# Side-chain requirements of a minibinder against a bacterial DUF4404 family protein

The target, a bacterial DUF4404 family protein, posed a problem of mixed chemistry. Its helices presented many aliphatic side chains, interspersed with charged residues and bordered by loops. A binder had to cover the nonpolar surface without leaving nearby polar groups deprived of both water and partners.

Target sequence: MTQESLRELLARVHERLRDARSIDPQSRDMLVTLMGDIERALGGAAPRREESHAPRLEELAVQFEAEHPTLARALRQLMDALAKAGI

Starting binder, a three-helix design of 90 residues: SRRIARVLERFIEEFLERAEERLRRRGYGSGERARELRDVGDLILIIATYALLRKLRRLEEEGEDSDEAVEEAYDRVLSIALSVFDSVLS

The predicted pose of the binder on its target:
């Protein structure tokens, strides 16, 4: 039921992002794109093209800082740790 | 590939299970704070899953996708994601 659980996860995240006034539309669209890439990969599809969203994730952390400091900290910690691990 | 799909599926299930266990251990239930922390966990999961997907694709592309390399990437990303979630909870 992972695909069903992923859809529930995506629905929750979309609802939160829609209600967050501090998130710019491009950052929201980038997260939706990431979720779409994950969904296609879960179905076994080959990537349609190479995509990198690392610069946009940094901008998202900046946007979260004012109203969602816990999210901003978590996002920065995650990106930093992944980069240091070579991921 | 079907291998990448199975690895991602396992990762998502394991993270969600481990995140809920952490919430329960800390006494979080179904209130507003618990819901907020689950939302943070969901964001961590999405980003970590995407990072793992990209790493696995790079390993495949470079011909370095041994079972050992895939498992190492899985464990490392999972450990990082859970460590970040633990930091949020503390």
């Amino acid at each position: 039921m992972t695909q069903e659980s992923l859809r529930e996860l995506l629905a929750r995240v979309h609802e939160r992002l829609r209600d967050a006034r501090s998130i710019d539309p491009q950052s929201r669209d980038m997260l939706v794109t990431l979720m779409g890439d994950i969904e296609r990969a879960l179905g076994g599809a080959a990537p349609r093209r190479e995509e990198s969203h690392a610069p946009r994730l940094e901008e998202l952390a900046v946007q979260f800082e004012a109203e969602h400091p816990t999210l901003a900290r978590a996002l920065r910690q995650l990106m930093d740790a992944l980069a240091k691990a070579g991921i | 590939s079907r291998r990448i799909a199975r690895v991602l599926e396992r990762f998502i299930e394991e993270f969600l299970e481990r995140a809920e266990e952490r919430l329960r251990r800390r006494g979080y239930g179904s209130g507003e704070r618990a819901r907020e922390l689950r939302d943070v966990g969901d964001l961590i999961l999405i980003i970590a899953t995407y990072a793992l997907l990209r790493k696995l694709r790079r390993l495949e592309e470079e011909g370095e996708d041994s079972d050992e390399a895939v498992e190492e990437a899985y464990d490392r990303v999972l450990s990082i994601a859970l460590s970040v979630f633990d930091s949020v909870l503390s």

All structures and binding outcomes described here were computed, and none was measured. Each mutant was compared with its parent, the best design at that point. Mutations always refer to the binder.

## R38E, I47V, A51R

The predicted binding outlook for R38E, I47V and A51R was positive, and this mutant became the parent. On helix 2, Glu38 reached target Arg16, plausibly favored by the charge reversal. The smaller Val47 still met target Leu57, Leu75 and Leu78. Arg51 kept alanine's contact with target Leu82 while adding packing and a backbone hydrogen bond at target Ile87. The individual contributions were not separated.

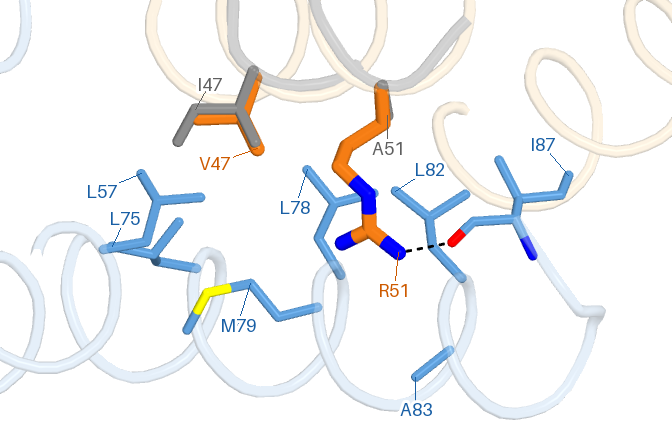
I47V and A51R near target Leu57, Leu75, Leu78, Leu82 and Ile87, with old side chains gray, new ones orange and target residues blue. Throughout, dashed lines are the polar contacts of just the one model drawn; the description keeps to bonds found in a majority of the models.

## E9A, D42T, E61R

Modeling suggested that, upon E9A, D42T and E61R, the binder gained affinity, and all three were carried forward. Thr42 traded aspartate's salt bridge to target Arg16 for a hydrogen bond, packing against Arg16 and Leu17 instead of Val13. Its hydroxyl and methyl groups may suit this partly polar border. Ala9 settled against target Met1, which glutamate had only grazed, while position 61 made no steady contact.

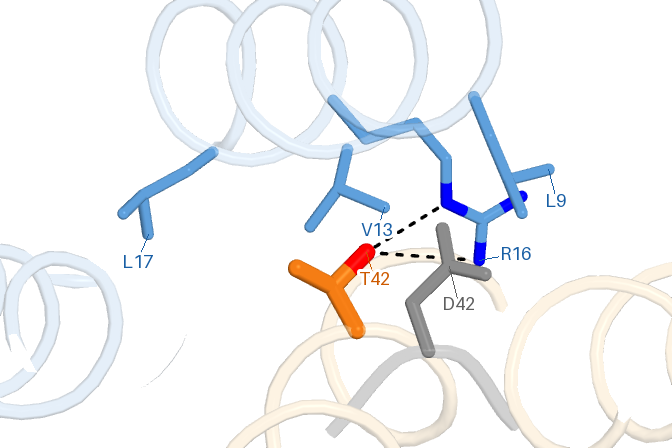
D42T with target Leu9, Val13, Arg16 and Leu17.

## L8Y, L16F, I46M

Given L8Y, L16F and I46M, the model expected greatly diminished binding, and the parent was kept. On helix 1, Tyr8 gained contact with target Ile38 and Leu42, and Phe16 extended from target Arg16 to Arg12 and Val13. Met46 retained isoleucine's nonpolar partners. Binder Ala5, Thr49 and Tyr50 lost contacts, however, so the new side chains may have disturbed the surrounding fit.

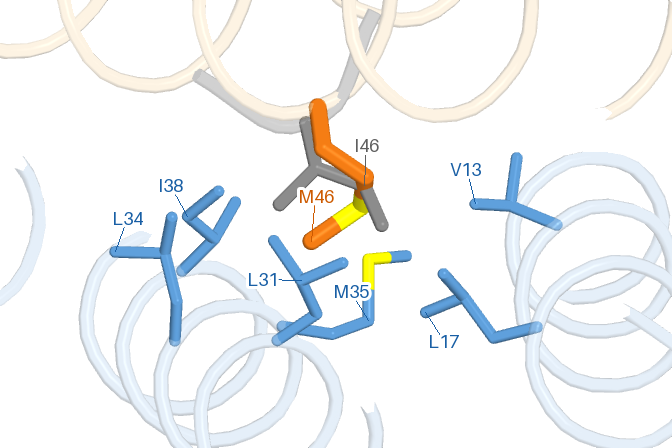
I46M among target Val13, Leu17, Leu31, Leu34, Met35 and Ile38.

## F15L

F15L gave a better predicted binder and was adopted. Neither side chain at this helix 1 position touched the target steadily, so the effect was presumably indirect, perhaps through packing within the binder. Binder Glu20 gained a salt bridge to target Arg12, and binder Leu53 and Arg76 added packing, while binder Ser87 and Val88 lost contacts.

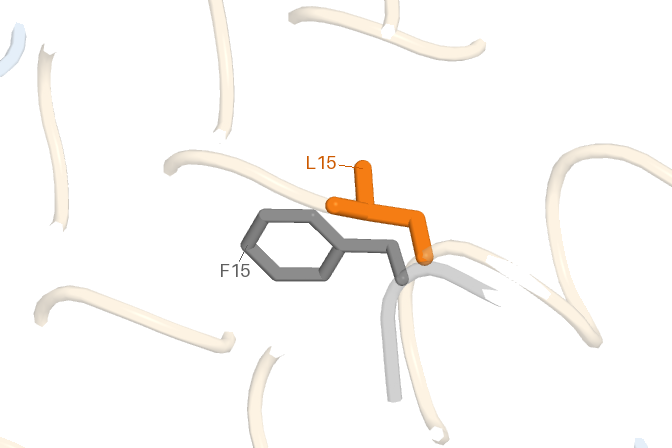
F15L, with no target residue close enough to be drawn.

## V47L, Y50L, I80R

The V47L, Y50L, I80R mutant was predicted to lose much of the parent's affinity and was discarded. Leu47 no longer reached target Leu78, and Leu50 lost tyrosine's contact with target Asp37. On helix 3, Arg80 kept target Ala81 and Leu82 and added Ala85, but placed a charge on nonpolar surface, a possible cost.

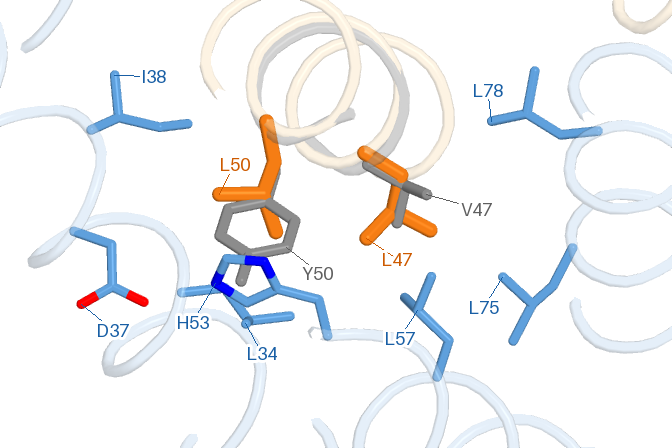
Y50L and V47L with target Leu34, Asp37, His53, Leu57, Leu75 and Leu78.

## D39A, L53R, K55F

For D39A, L53R and K55F, the computed outlook was strongly negative, and none was retained. Asp39 had hydrogen-bonded to the target loop at Arg21 and Ser22, which an alanine side chain cannot do. Phe55 likewise gave up lysine's bond to the target Gly86 backbone. Arg53 formed a salt bridge with target Asp37 but left Ile38 and Ala41, apparently without making up for these losses.

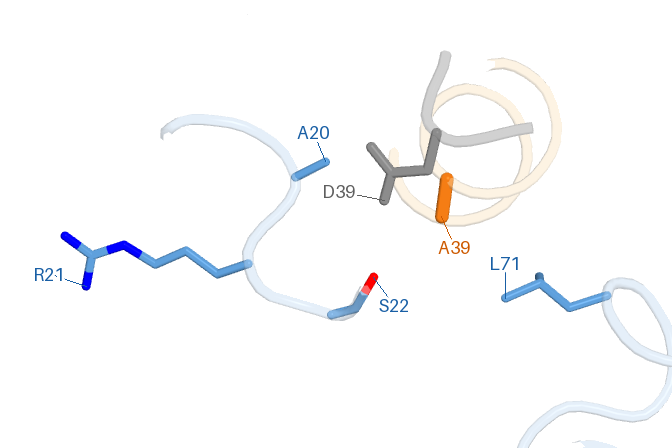
D39A beside target Ala20, Arg21, Ser22 and Leu71.

## L43F, I46E, K55E

Modeling indicated that L43F, I46E and K55E sharply reduced affinity, so the parent stood. Ile46 had contacted target Val13, Leu17, Leu31, Leu34 and Met35, whereas Glu46 kept only Met35. A carboxylate in such nonpolar surroundings was probably costly. Phe43 added target Leu75 to leucine's partners, and Glu55 lost the bond to target Gly86.

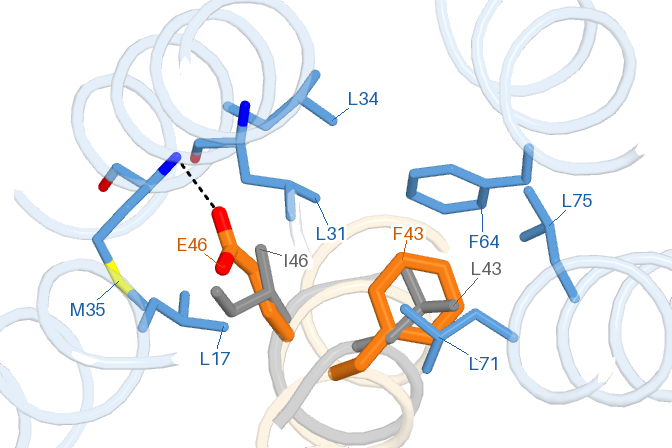
I46E and L43F with target Leu17, Leu31, Leu34, Met35, Phe64, Leu71 and Leu75.

## E13L, D39Q, R58S

With E13L, D39Q and R58S, binding was expected to diminish, and the mutant was set aside. Although polar, the longer, neutral Gln39 reproduced none of aspartate's loop hydrogen bonds, suggesting that geometry or charge mattered there. Ser58 lost arginine's bond to the target Gly86 backbone. Leu13 stayed on target Leu9 and exchanged Met1 for Leu6.

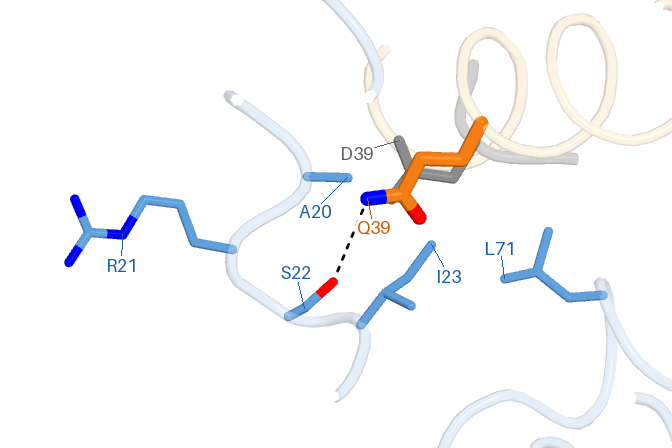
D39Q beside target Ala20, Arg21, Ser22 and Ile23.

## E36Q, L43I, R57Q

E36Q, L43I and R57Q yielded a worse predicted binder and were not kept. Gln36 left target Thr70, and the neutral Gln57 lost arginine's salt bridge to target Asp37. The β-branched Ile43 touched target Ile23 instead of Phe64. Binder Asp39 also lost its loop hydrogen bonds, although it had not been mutated.

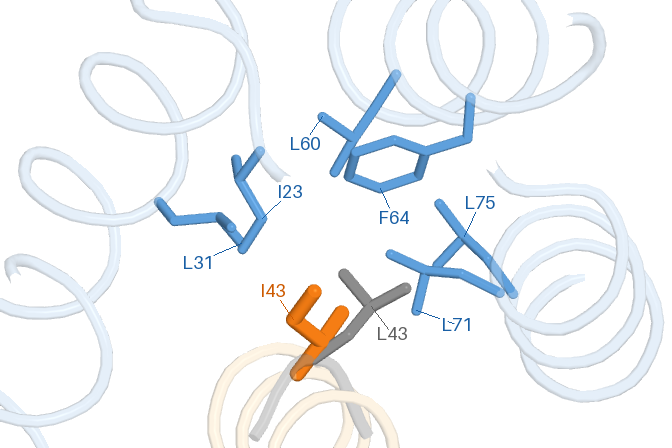
L43I with target Ile23, Leu31, Phe64 and Leu71.

## L8F, E20D, L43R

The L8F, E20D, L43R mutant was expected to lose considerable affinity and was rejected. Arg43 found polar partners in target Asp24 and Ser27 but abandoned Leu31, probably a poor exchange at a largely nonpolar position. The shorter Asp20 paired with target Arg16 but no longer with Arg12. Phe8, like leucine, made only marginal contact.

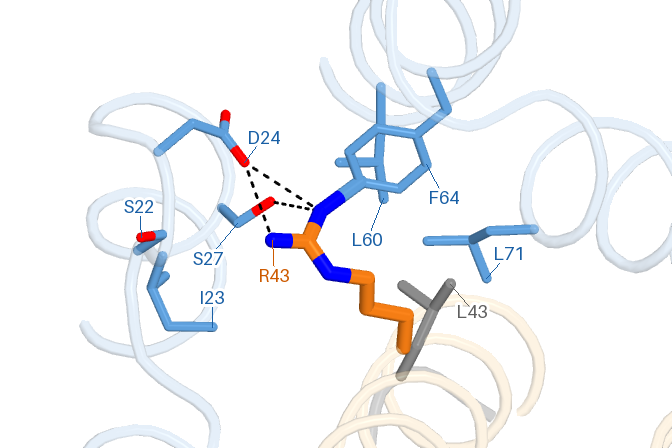
L43R with target Asp24, Ser27, Phe64 and Leu71.

## R35E

The modeled outlook for R35E was neutral, and the parent was retained. Arg35 had rested against target Arg21 despite their like charges. Glu35 removed that pairing but scarcely touched Arg21 and formed no salt bridge. Relief of repulsion may have offset the lost packing, or neither may have mattered much.

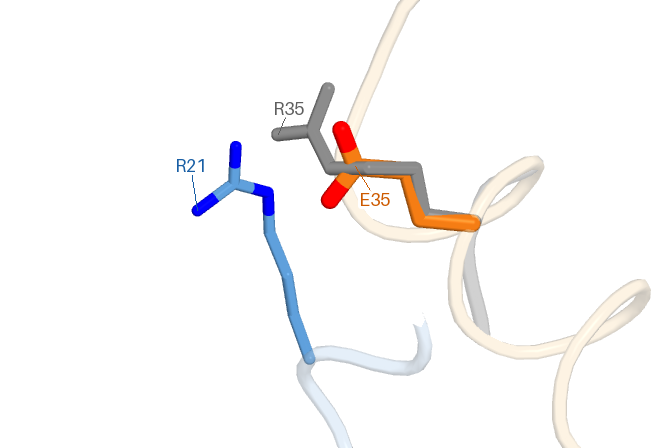
R35E beside target Arg21.

## A9Q, E36F, V84F

Upon A9Q, E36F and V84F, modeling suggested a large loss of affinity, and the mutations were dropped. Gln9 added target Leu6, and Phe36 spread from target Thr70 to Ser22 and Leu71. On helix 3, Phe84 lost valine's contact with target Ala74, perhaps because the ring fitted poorly. Elsewhere, binder Ile46 left target Val13, and binder Arg61 lost the salt bridge it had made in the parent with target Glu50.

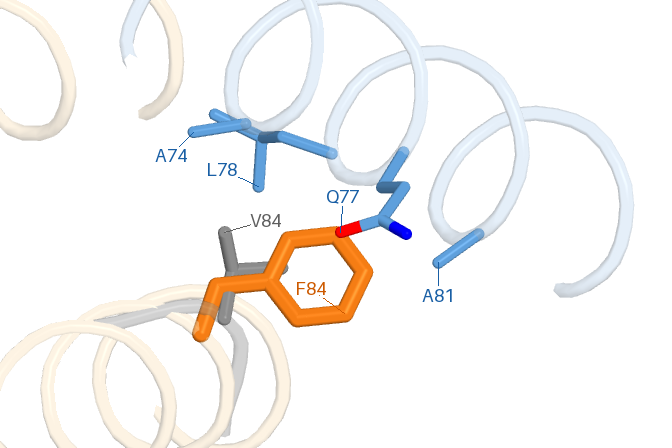
V84F against target Ala74, Gln77, Leu78 and Ala81.

## R54Y, K55L, A73Y

Given R54Y, K55L and A73Y, the model anticipated weaker binding, leaving the parent in place. Tyr54 and Tyr73 turned glancing contacts into packing on target His53 and Ile87, respectively. Leu55 stayed on target Ile87 but could not hydrogen-bond to Gly86, and binder Arg61 lost its salt bridge. The added packing apparently did not compensate.

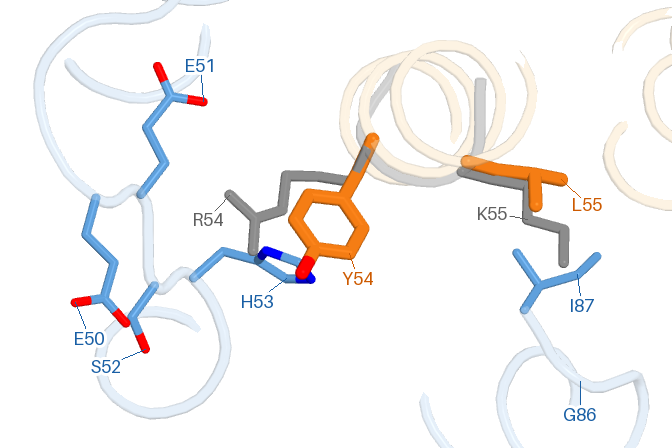
R54Y and K55L with target Glu50, His53, Gly86 and Ile87.

## L8K, L16Q, V77I

L8K, L16Q and V77I produced a far worse predicted binder and were discarded. Gln16 lost leucine's packing on target Arg12 and Arg16, while Lys8 lacked even leucine's marginal contacts. These polar replacements may have loosened helix 1. Ile77 met target Leu82 and Ile87 just as valine had, so its contacts offered no explanation.

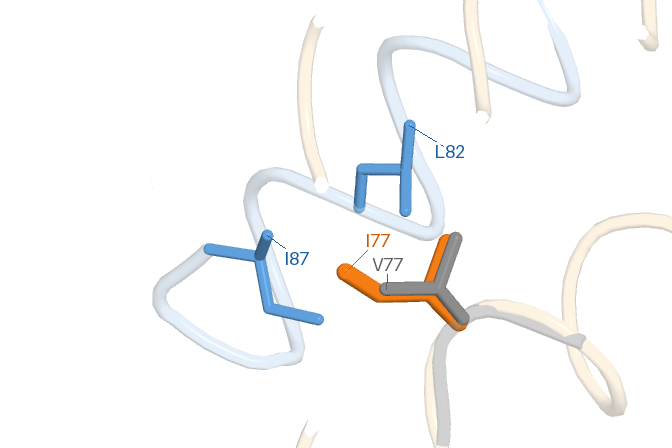
V77I near target Leu82 and Ile87, with the old binder laid onto the new pose.

## E13W, D39Q, V84W

The E13W, D39Q, V84W mutant was predicted to bind far more weakly and was not pursued. No reliable binding arrangement emerged, so its contacts could not be interpreted. The parent's Glu13 had lain on target Met1 and Leu9, Asp39 on the target loop, and Val84 on target Ala74, Gln77 and Leu78. Tryptophan's bulk and the removal of aspartate were both plausible liabilities.

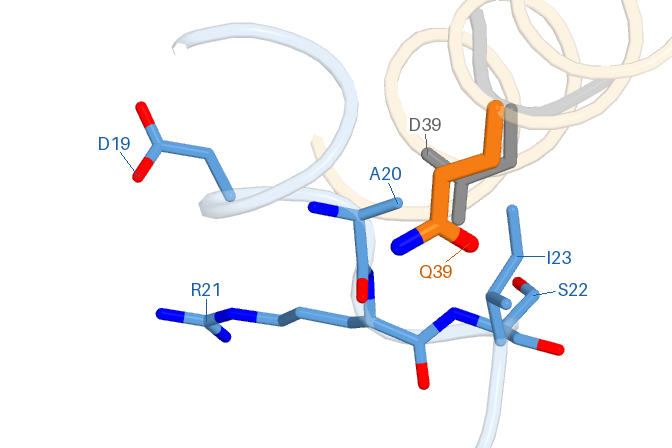
D39Q near target Ala20, Arg21 and Ser22, with the mutant laid onto the earlier design's pose.

## L8H, E36Y, S87Q

The predicted outlook for L8H, E36Y and S87Q was negative, so the parent remained. His8 gained packing on target Leu42, Tyr36 added target Ser22 and Leu71, and Gln87, like serine, only brushed target Gln77. These contacts did not explain the decline, although binder Glu13, Tyr50 and Arg57 lost packing elsewhere.

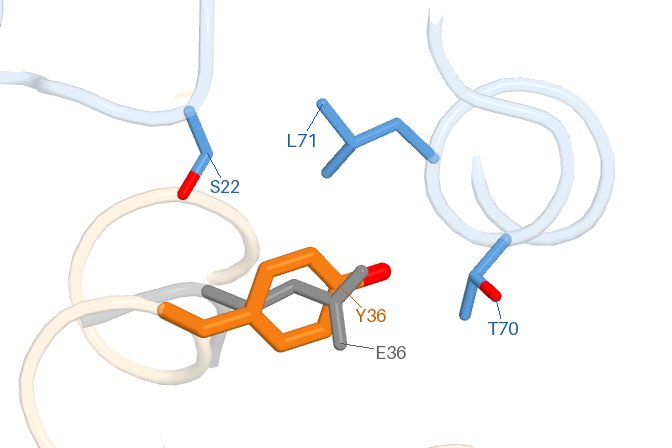
E36Y with target Ser22, Thr70 and Leu71.

## R54A, A81L, V84I

Modeling suggested that the binder lost affinity upon R54A, A81L and V84I, which were not adopted. Ala54 gave up only fleeting contacts, Leu81 remained marginal to target Leu78, and Ile84 kept valine's partners. Added bulk may have shifted helix 3, since binder Arg76 left target Ala85 and Ile87. Binder Glu20 also lost its salt bridge to target Arg12.

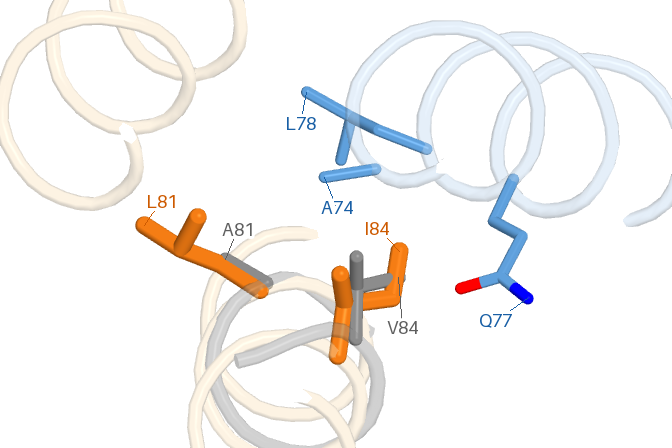
V84I and A81L with target Ala74, Gln77 and Leu78.

## R57Q, R76I, V77M

Given R57Q, R76I and V77M, diminished binding was expected, and the parent was kept. Gln57 again lost the salt bridge to target Asp37 and the packing on Pro47. Ile76 retained target Ile87 but not Ala85, while Met77 preserved valine's partners. Binder Lys55 and Arg58 both released the target Gly86 backbone, suggesting a looser hold on the target's C terminus.

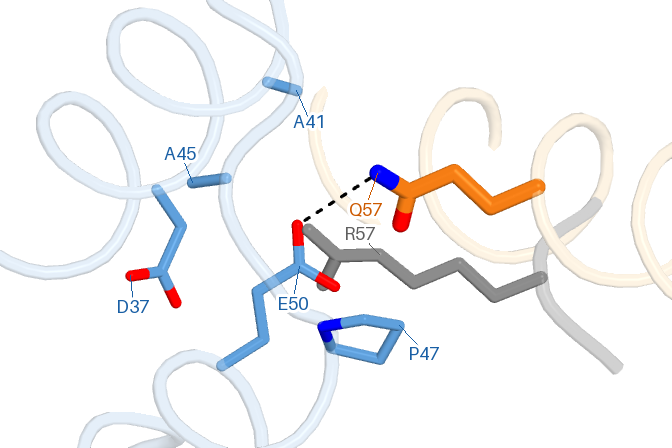
R57Q with target Asp37, Ala41, Pro47 and Glu50.

## Final design and preferences of the site

The best design overall carried E9A, F15L, R38E, D42T, I47V, A51R and E61R. It was predicted to bind far better than the starting binder, with a confidently modeled interface.

Final sequence: SRRIARVLARFIEELLERAEERLRRRGYGSGERARELEDVGTLILIVATYRLLRKLRRLEREGEDSDEAVEEAYDRVLSIALSVFDSVLS

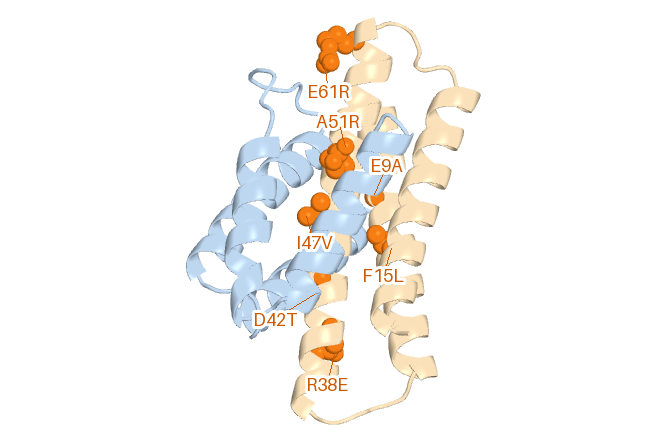
The final complex, with the target pale blue, the binder pale orange and side chains that differ from the start shown as orange spheres.

The predictions favored a nonpolar center on binder helix 2: Leu43 against target Leu31, Phe64 and Leu71, Ile46 in the cluster around target Leu17 and Met35, and Val47 on target Leu57, Leu75 and Leu78, with aromatic Tyr50 alongside. Binder Val77, Ile80 and Val84 extended this aliphatic surface, and binder Leu16 covered target Arg12 and Arg16.

At the edges, they favored specific polar partners: binder Glu20 and the small Thr42 near target Arg16, Asp39 on the target's Arg21–Ser22 loop, and Arg57 and Arg61 opposite target Asp37 and Glu50. Long, basic side chains at binder positions 51, 55 and 58 bonded to the target's C-terminal backbone.

Most mutations were tested in groups, so single-position preferences remain inferences. With that caveat, the predictions favored avoiding charge at binder positions 43, 46 and 80, aromatic bulk at 84, and replacement of Asp39, Lys55 or Arg57.